Scientist: The binder covers a patch of loops on a reactive intermediate/imine deaminase from the Microgenomates group.

The target sequence is MKTEIKTVKAPSAPGLLSQAVRVGKLIYTAGYIPVTNDWKLVEGSVEAQLEVIIKDITEVLHAGGAGIKDVVKVTIYLTDMTMLPELNKYYSRHFGEVLPAREVVGVAALPLGAKMEMSVIAVKS

The starting 65-residue minibinder is SEREKLEKAIAFYELLERAVKGKIRDAERRGASEEELADLRGDLRKVQRQLAEQRSKYAKVVAAQ

Predicted complex (target, then binder):
Amino acid sequence: MKTEIKTVKAPSAPGLLSQAVRVGKLIYTAGYIPVTNDWKLVEGSVEAQLEVIIKDITEVLHAGGAGIKDVVKVTIYLTDMTMLPELNKYYSRHFGEVLPAREVVGVAALPLGAKMEMSVIAVKS
Amino acid sequence: SEREKLEKAIAFYELLERAVKGKIRDAERRGASEEELADLRGDLRKVQRQLAEQRSKYAKVVAAQ
């Protein structure tokens, strides 16, 4: 049985998708583009965009009883793969000592014209 | 183009607005709590503010052409 995870501290799209769902110990988040709780797209440096996304995901995981250190898989979509070296400068510090498995994929477009999107799978202990 | 980017953003927020409105109607039919309805209505207001902003930008772009 899946359980909806929701919080007012992250962007919400009720009626369209869940911020995350939990099945047993596993938490599956939606994809997060760098938007504020008011759905305003944050444009700027790779670091600024990553920080907004990490904040959103962290709030959603917290509402599910987990934290960013519990993430086991990260999926990242970029509209421009030349962003990847800069992303790598700021990426790893957010995760635990055992880094999650990661995939990064170049895509033609993302919602709202975003340049970066991330989703995660976490394990609640 | 700027015009095309704004059209896509407007379409995205319009879809989100419709979804949230549908969720509110479903919640009302279920007899949801005042707290749940207030949260959903807050979400709707956030989307509507973004939609209004994008539509204003769009009108300016169209007027300049």

What does that surface offer?

Colleague: Nonpolar side chains, including Pro14, Trp39 and Leu112, beside charged ones such as Asp38, Lys40 and Glu43. Two binder helices lie across it. All structures and binding changes here are predictions, not measurements.

Scientist: Take the binder mutant with phenylalanine 12 to isoleucine, leucine 16 to lysine, aspartate 43 to leucine and lysine 46 to aspartate.

Colleague: Predicted affinity decreases sharply, and no reliable pose emerges. The original Phe12 and Leu16 both rest on target Trp39, so losing a ring and adding charge there may be costly, though no swap is isolated.

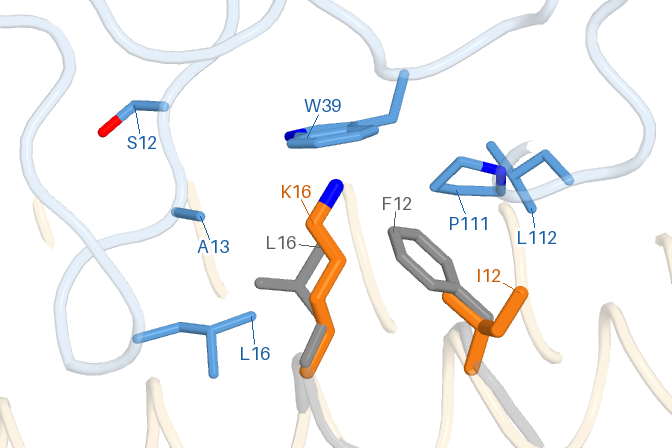
Phenylalanine 12 to isoleucine and leucine 16 to lysine near target Trp39, with old side chains gray, new ones orange and target residues blue. Each close-up shows one of several predicted models, with close polar atoms joined by dashes; the description keeps to bonds found in a majority of the models.

Scientist: What about alanine 9 to leucine, phenylalanine 12 to isoleucine, leucine 16 to tyrosine and lysine 23 to threonine?

Colleague: It ranks far worse, with no trustworthy placement. Both of those Trp39 partners change again, as does binder Lys23, which lies against target Pro14 and Gly15.

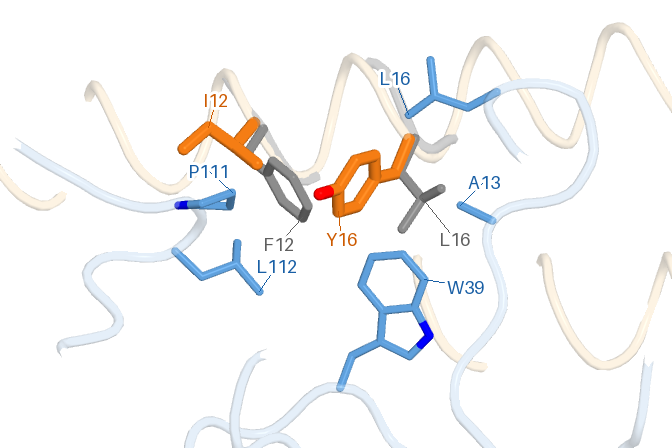
Leucine 16 to tyrosine and phenylalanine 12 to isoleucine near target Ala13, Trp39 and Leu112.

Scientist: And valine 20 to isoleucine?

Colleague: Predicted affinity increases, making this the parent for further swaps. Both side chains touch target Pro14, but the larger may fit its ring better. Binder Val47 also gains target Trp39, while binder Gln50 loses its hydrogen bond to target Asp38's backbone.

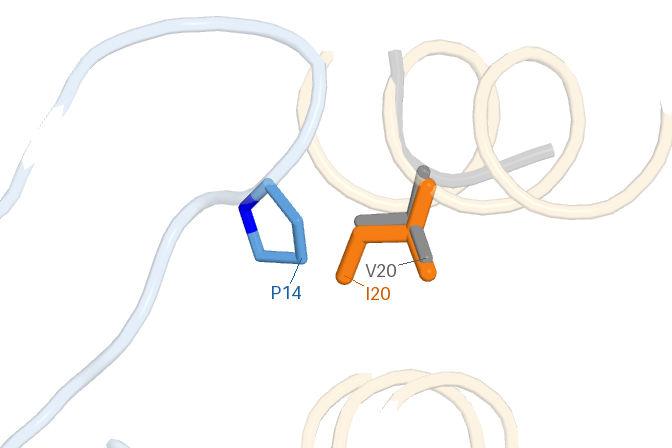
Valine 20 to isoleucine beside target Pro14.

Scientist: Alanine 9 to arginine?

Colleague: Predicted binding is essentially unchanged, so the parent stays. Alanine grazes target Leu112; arginine lies against it, hydrogen-bonds to its backbone and forms a salt bridge with target Glu43. The cost of desolvating and ordering arginine may cancel those gains.

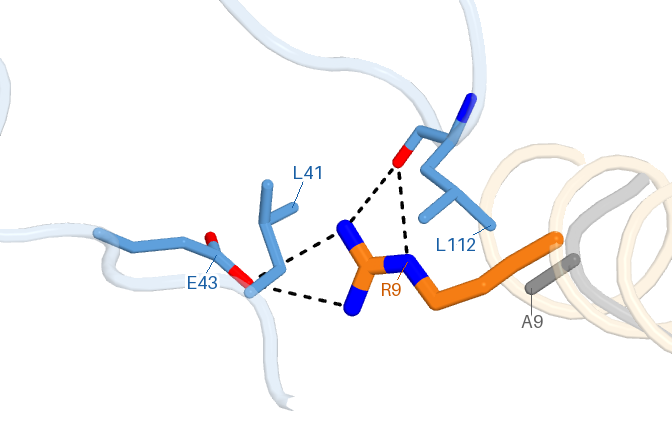
Alanine 9 to arginine near target Glu43 and Leu112.

Scientist: Suppose that swap comes with alanine 19 to histidine, lysine 23 to alanine and aspartate 43 to methionine.

Colleague: This is expected to enhance affinity, and all four carry forward. His19 adds a hydrogen bond to target Gly15's backbone, Ala23 keeps target Pro14 but releases Gly15, and Met43 touches target Pro11 instead of Pro14. Binder Gln50 regains its hydrogen bond. Removing charges beside a proline may help, but the credit cannot be divided.

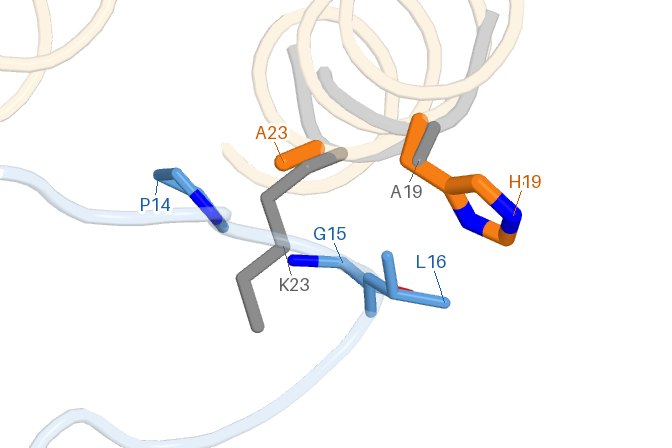
Alanine 19 to histidine and lysine 23 to alanine along target Pro14, Gly15 and Leu16.

Scientist: How about lysine 46 to proline with glutamine 50 to isoleucine?

Colleague: Predicted binding is reduced. Isoleucine cannot make glutamine's hydrogen bond to target Asp38, and proline may distort the second helix. Binder Tyr13 and Val47 also stop packing against target Trp39.

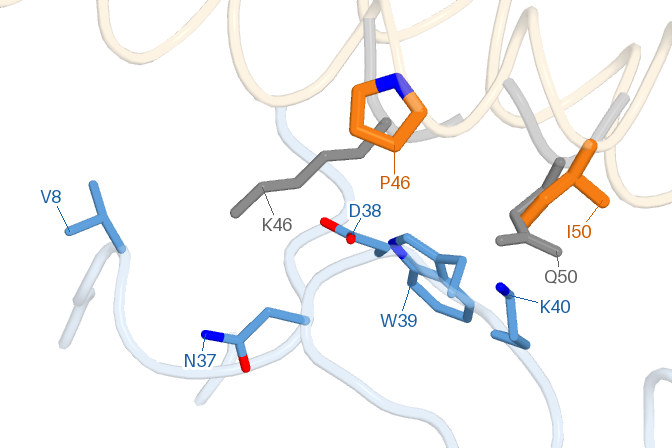
Glutamine 50 to isoleucine and lysine 46 to proline near target Asp38, Trp39 and Lys40.

Scientist: Leucine 16 to alanine, methionine 43 to alanine, glutamine 50 to histidine and glutamate 53 to alanine?

Colleague: That mutant ranks much worse and has no dependable pose. Trimming Leu16 and Met43 plausibly removes nonpolar cover from target Ala13, Trp39 and Pro11.

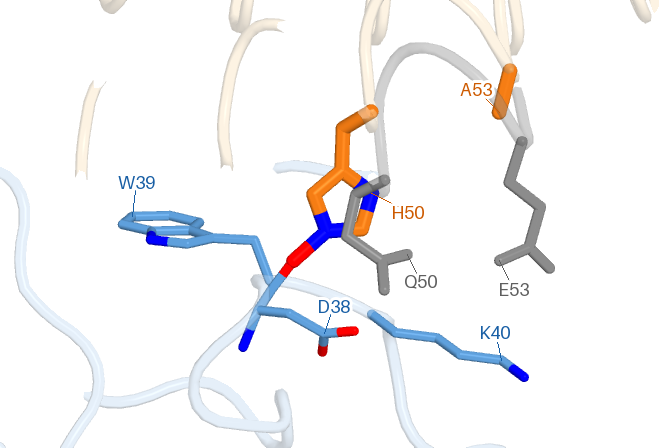
Glutamine 50 to histidine and glutamate 53 to alanine near target Asp38 and Lys40.

Scientist: What does leucine 16 to valine do alone?

Colleague: It ranks about level with the parent, which stays. Valine still reaches target Ala13 and Trp39, so a somewhat smaller hydrophobic residue seems sufficient.

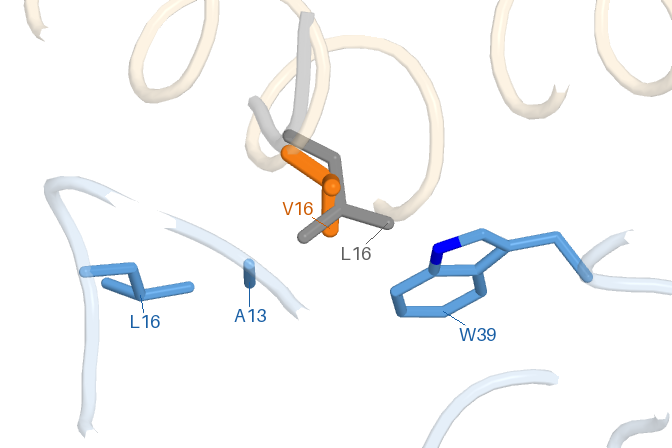
Leucine 16 to valine beside target Ala13 and Trp39.

Scientist: Consider arginine 9 to lysine, phenylalanine 12 to methionine, tyrosine 13 to asparagine and valine 47 to serine.

Colleague: Predicted affinity decreases steeply, and the pose is uncertain. The parent's Phe12 and Tyr13 span target Trp39 and Leu112, with Tyr13 hydrogen-bonding to Trp39's backbone. Removing both rings, plus Val47's contact, probably strips that patch.

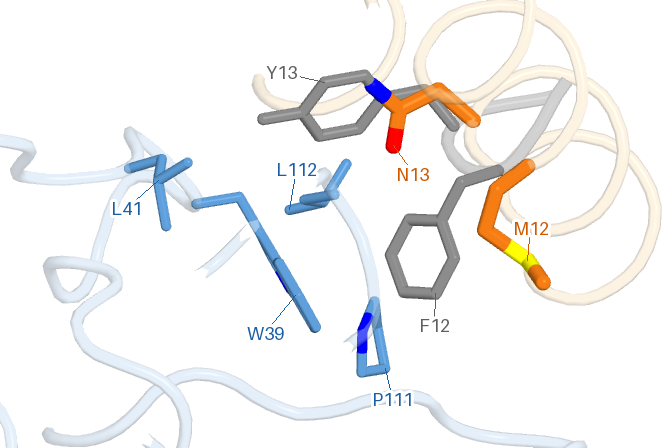
Phenylalanine 12 to methionine and tyrosine 13 to asparagine near target Trp39 and Leu112.

Scientist: Arginine 9 to asparagine with glutamine 50 to methionine?

Colleague: The pair is expected to reduce affinity. Nonpolar contacts persist at both positions, but the salt bridge to target Glu43 and the hydrogen bonds to target Leu112 and Asp38 disappear. Binder Tyr13 also loses its packing with target Trp39.

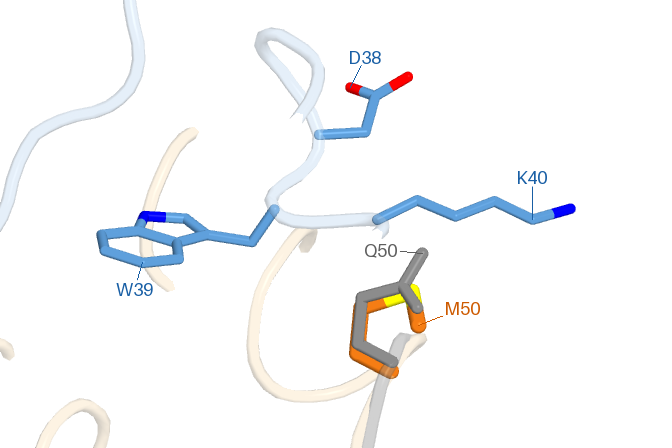
Glutamine 50 to methionine near target Asp38, Trp39 and Lys40.

Scientist: And isoleucine 20 to valine with valine 47 to tyrosine?

Colleague: It ranks worse, despite new hydrogen bonds from Tyr47 to target Ser12's backbone and between the backbones of Val20 and target Pro14. The contacts don't explain this, though it does undo the earlier favorable swap at 20.

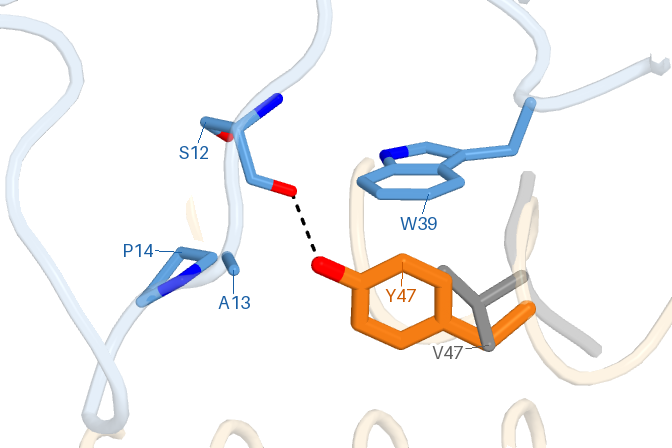
Valine 47 to tyrosine near target Ser12 and Trp39.

Scientist: Lysine 5 to glutamate, arginine 9 to phenylalanine, leucine 16 to isoleucine and glutamate 53 to leucine?

Colleague: Predicted binding is greatly reduced, without a credible pose. Two positive charges near target Glu43 vanish and a negative one arrives, so repulsion may contribute.

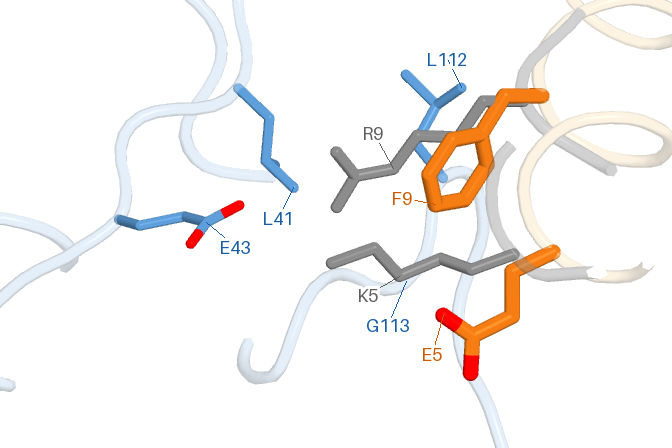
Arginine 9 to phenylalanine and lysine 5 to glutamate near target Glu43 and Leu112.

Scientist: What happens with leucine 15 to methionine and leucine 40 to isoleucine?

Colleague: Predicted binding is improved, and this becomes the parent. Met15 reaches the target's Leu16, where leucine has no lasting contact. Ile40 stays against target Pro14, and binder Met43 gains target Trp39. Broader nonpolar coverage is a plausible reason, though either swap could be responsible.

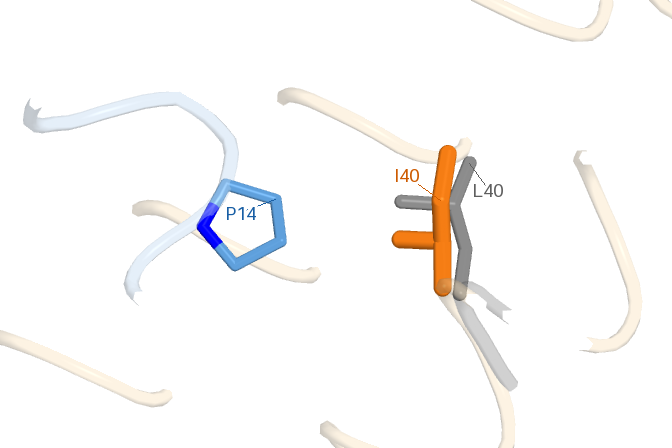
Leucine 40 to isoleucine beside target Pro14.

Scientist: Arginine 9 to alanine, phenylalanine 12 to leucine, tyrosine 13 to histidine and isoleucine 20 to arginine?

Colleague: It ranks far worse, and no convincing pose is found. The rings over target Trp39 and Leu112 are replaced by smaller groups while a charge arrives beside target Pro14; either could hurt.

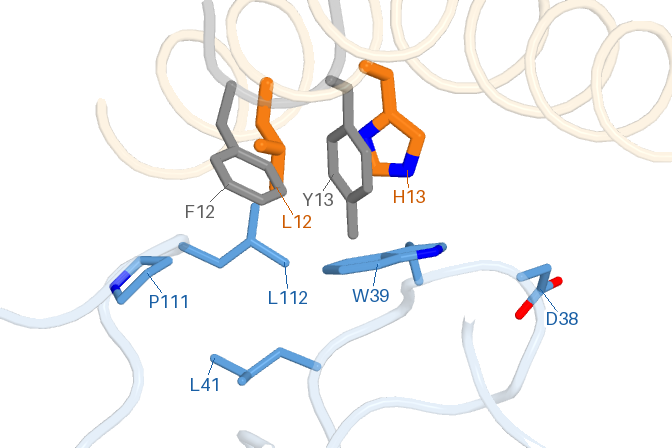
Phenylalanine 12 to leucine and tyrosine 13 to histidine near target Trp39 and Leu112.

Scientist: Leucine 16 to proline?

Colleague: Predicted affinity decreases greatly. Proline keeps target Trp39 but loses Ala13, and binder Glu53's salt bridge to target Lys40 breaks. Since valine is tolerated, the likely cause is proline disrupting the helix, as it has no backbone amide hydrogen.

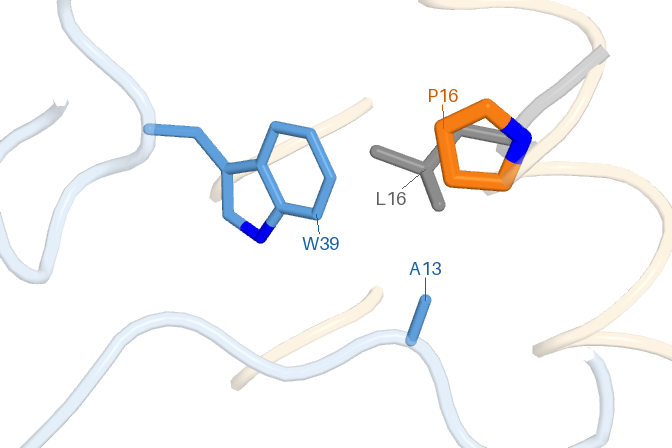
Leucine 16 to proline beside target Ala13 and Trp39.

Scientist: How about isoleucine 20 to valine, alanine 23 to lysine, glutamate 36 to alanine and glutamate 53 to alanine?

Colleague: A large reduction in affinity is expected. Positions 20 and 23 both leave target Pro14, with Lys23 meeting target Gly15 and Leu16 instead. The salt bridge to target Lys40 goes, and binder Phe12 and Tyr13 no longer pack against target Trp39, suggesting a widely loosened fit.

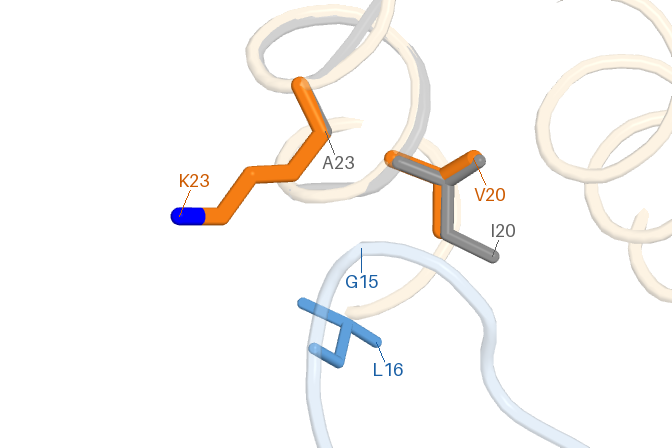
Alanine 23 to lysine and isoleucine 20 to valine near target Gly15 and Leu16.

Scientist: And tyrosine 13 to glutamate, alanine 23 to valine, methionine 43 to threonine and glutamine 50 to tryptophan?

Colleague: That ranks much worse, and the binder shifts. Glu13 loses target Trp39 and only brushes Leu112, while binder Arg9 loses its contacts. Thr43 hydrogen-bonds to target Pro14's backbone and Trp50 moves to target Leu112, but these apparently don't compensate.

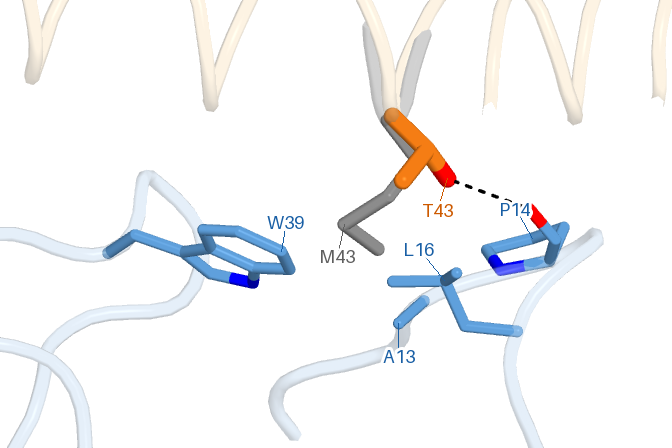
Methionine 43 to threonine near target Ala13, Pro14, Leu16 and Trp39.

Scientist: Which design is best overall?

Colleague: The parent carrying Arg9, Met15, His19, Ile20, Ala23, Ile40 and Met43. It ranks far better than the start, with a confidently predicted interface.

Its sequence is SEREKLEKRIAFYEMLERHIKGAIRDAERRGASEEELADIRGMLRKVQRQLAEQRSKYAKVVAAQ

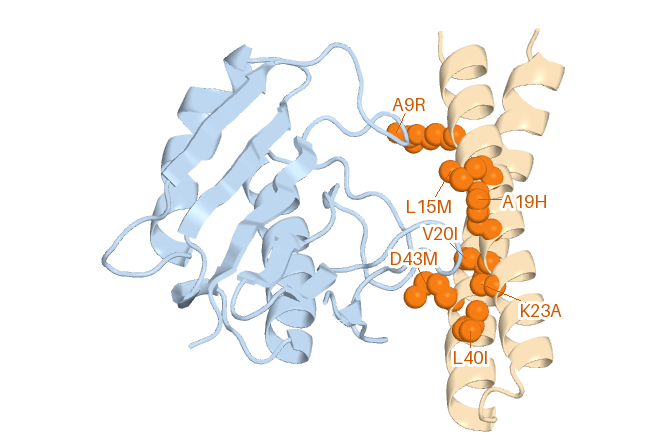
The final complex, with the target pale blue, the binder pale orange and side chains that differ from the start as orange spheres.

Scientist: So what does this target want from a binder?

Colleague: The predictions favor nonpolar cover of its loops. Around target Trp39 and Leu112, that means aromatic Phe12 and Tyr13, supported at Trp39 by leucine or valine at 16, Met43 and Val47. Target Pro14 suits Ile20, Ile40 and a small Ala23, while Met15 and His19 meet the target's Leu16, with His19 also hydrogen-bonding to target Gly15.

At the edges, they favor complementary charges: binder Lys5 and Arg9 by target Glu43, Lys46 by target Asp38, and Glu53 by target Lys40, with Gln50 kept polar. Most of these preferences come from combined swaps; only the gain from Ile20 is isolated. The predictions argue against helical prolines, charges on the nonpolar patches and loss of the aromatic pair, and extra hydrogen bonds alone need not improve modelled affinity.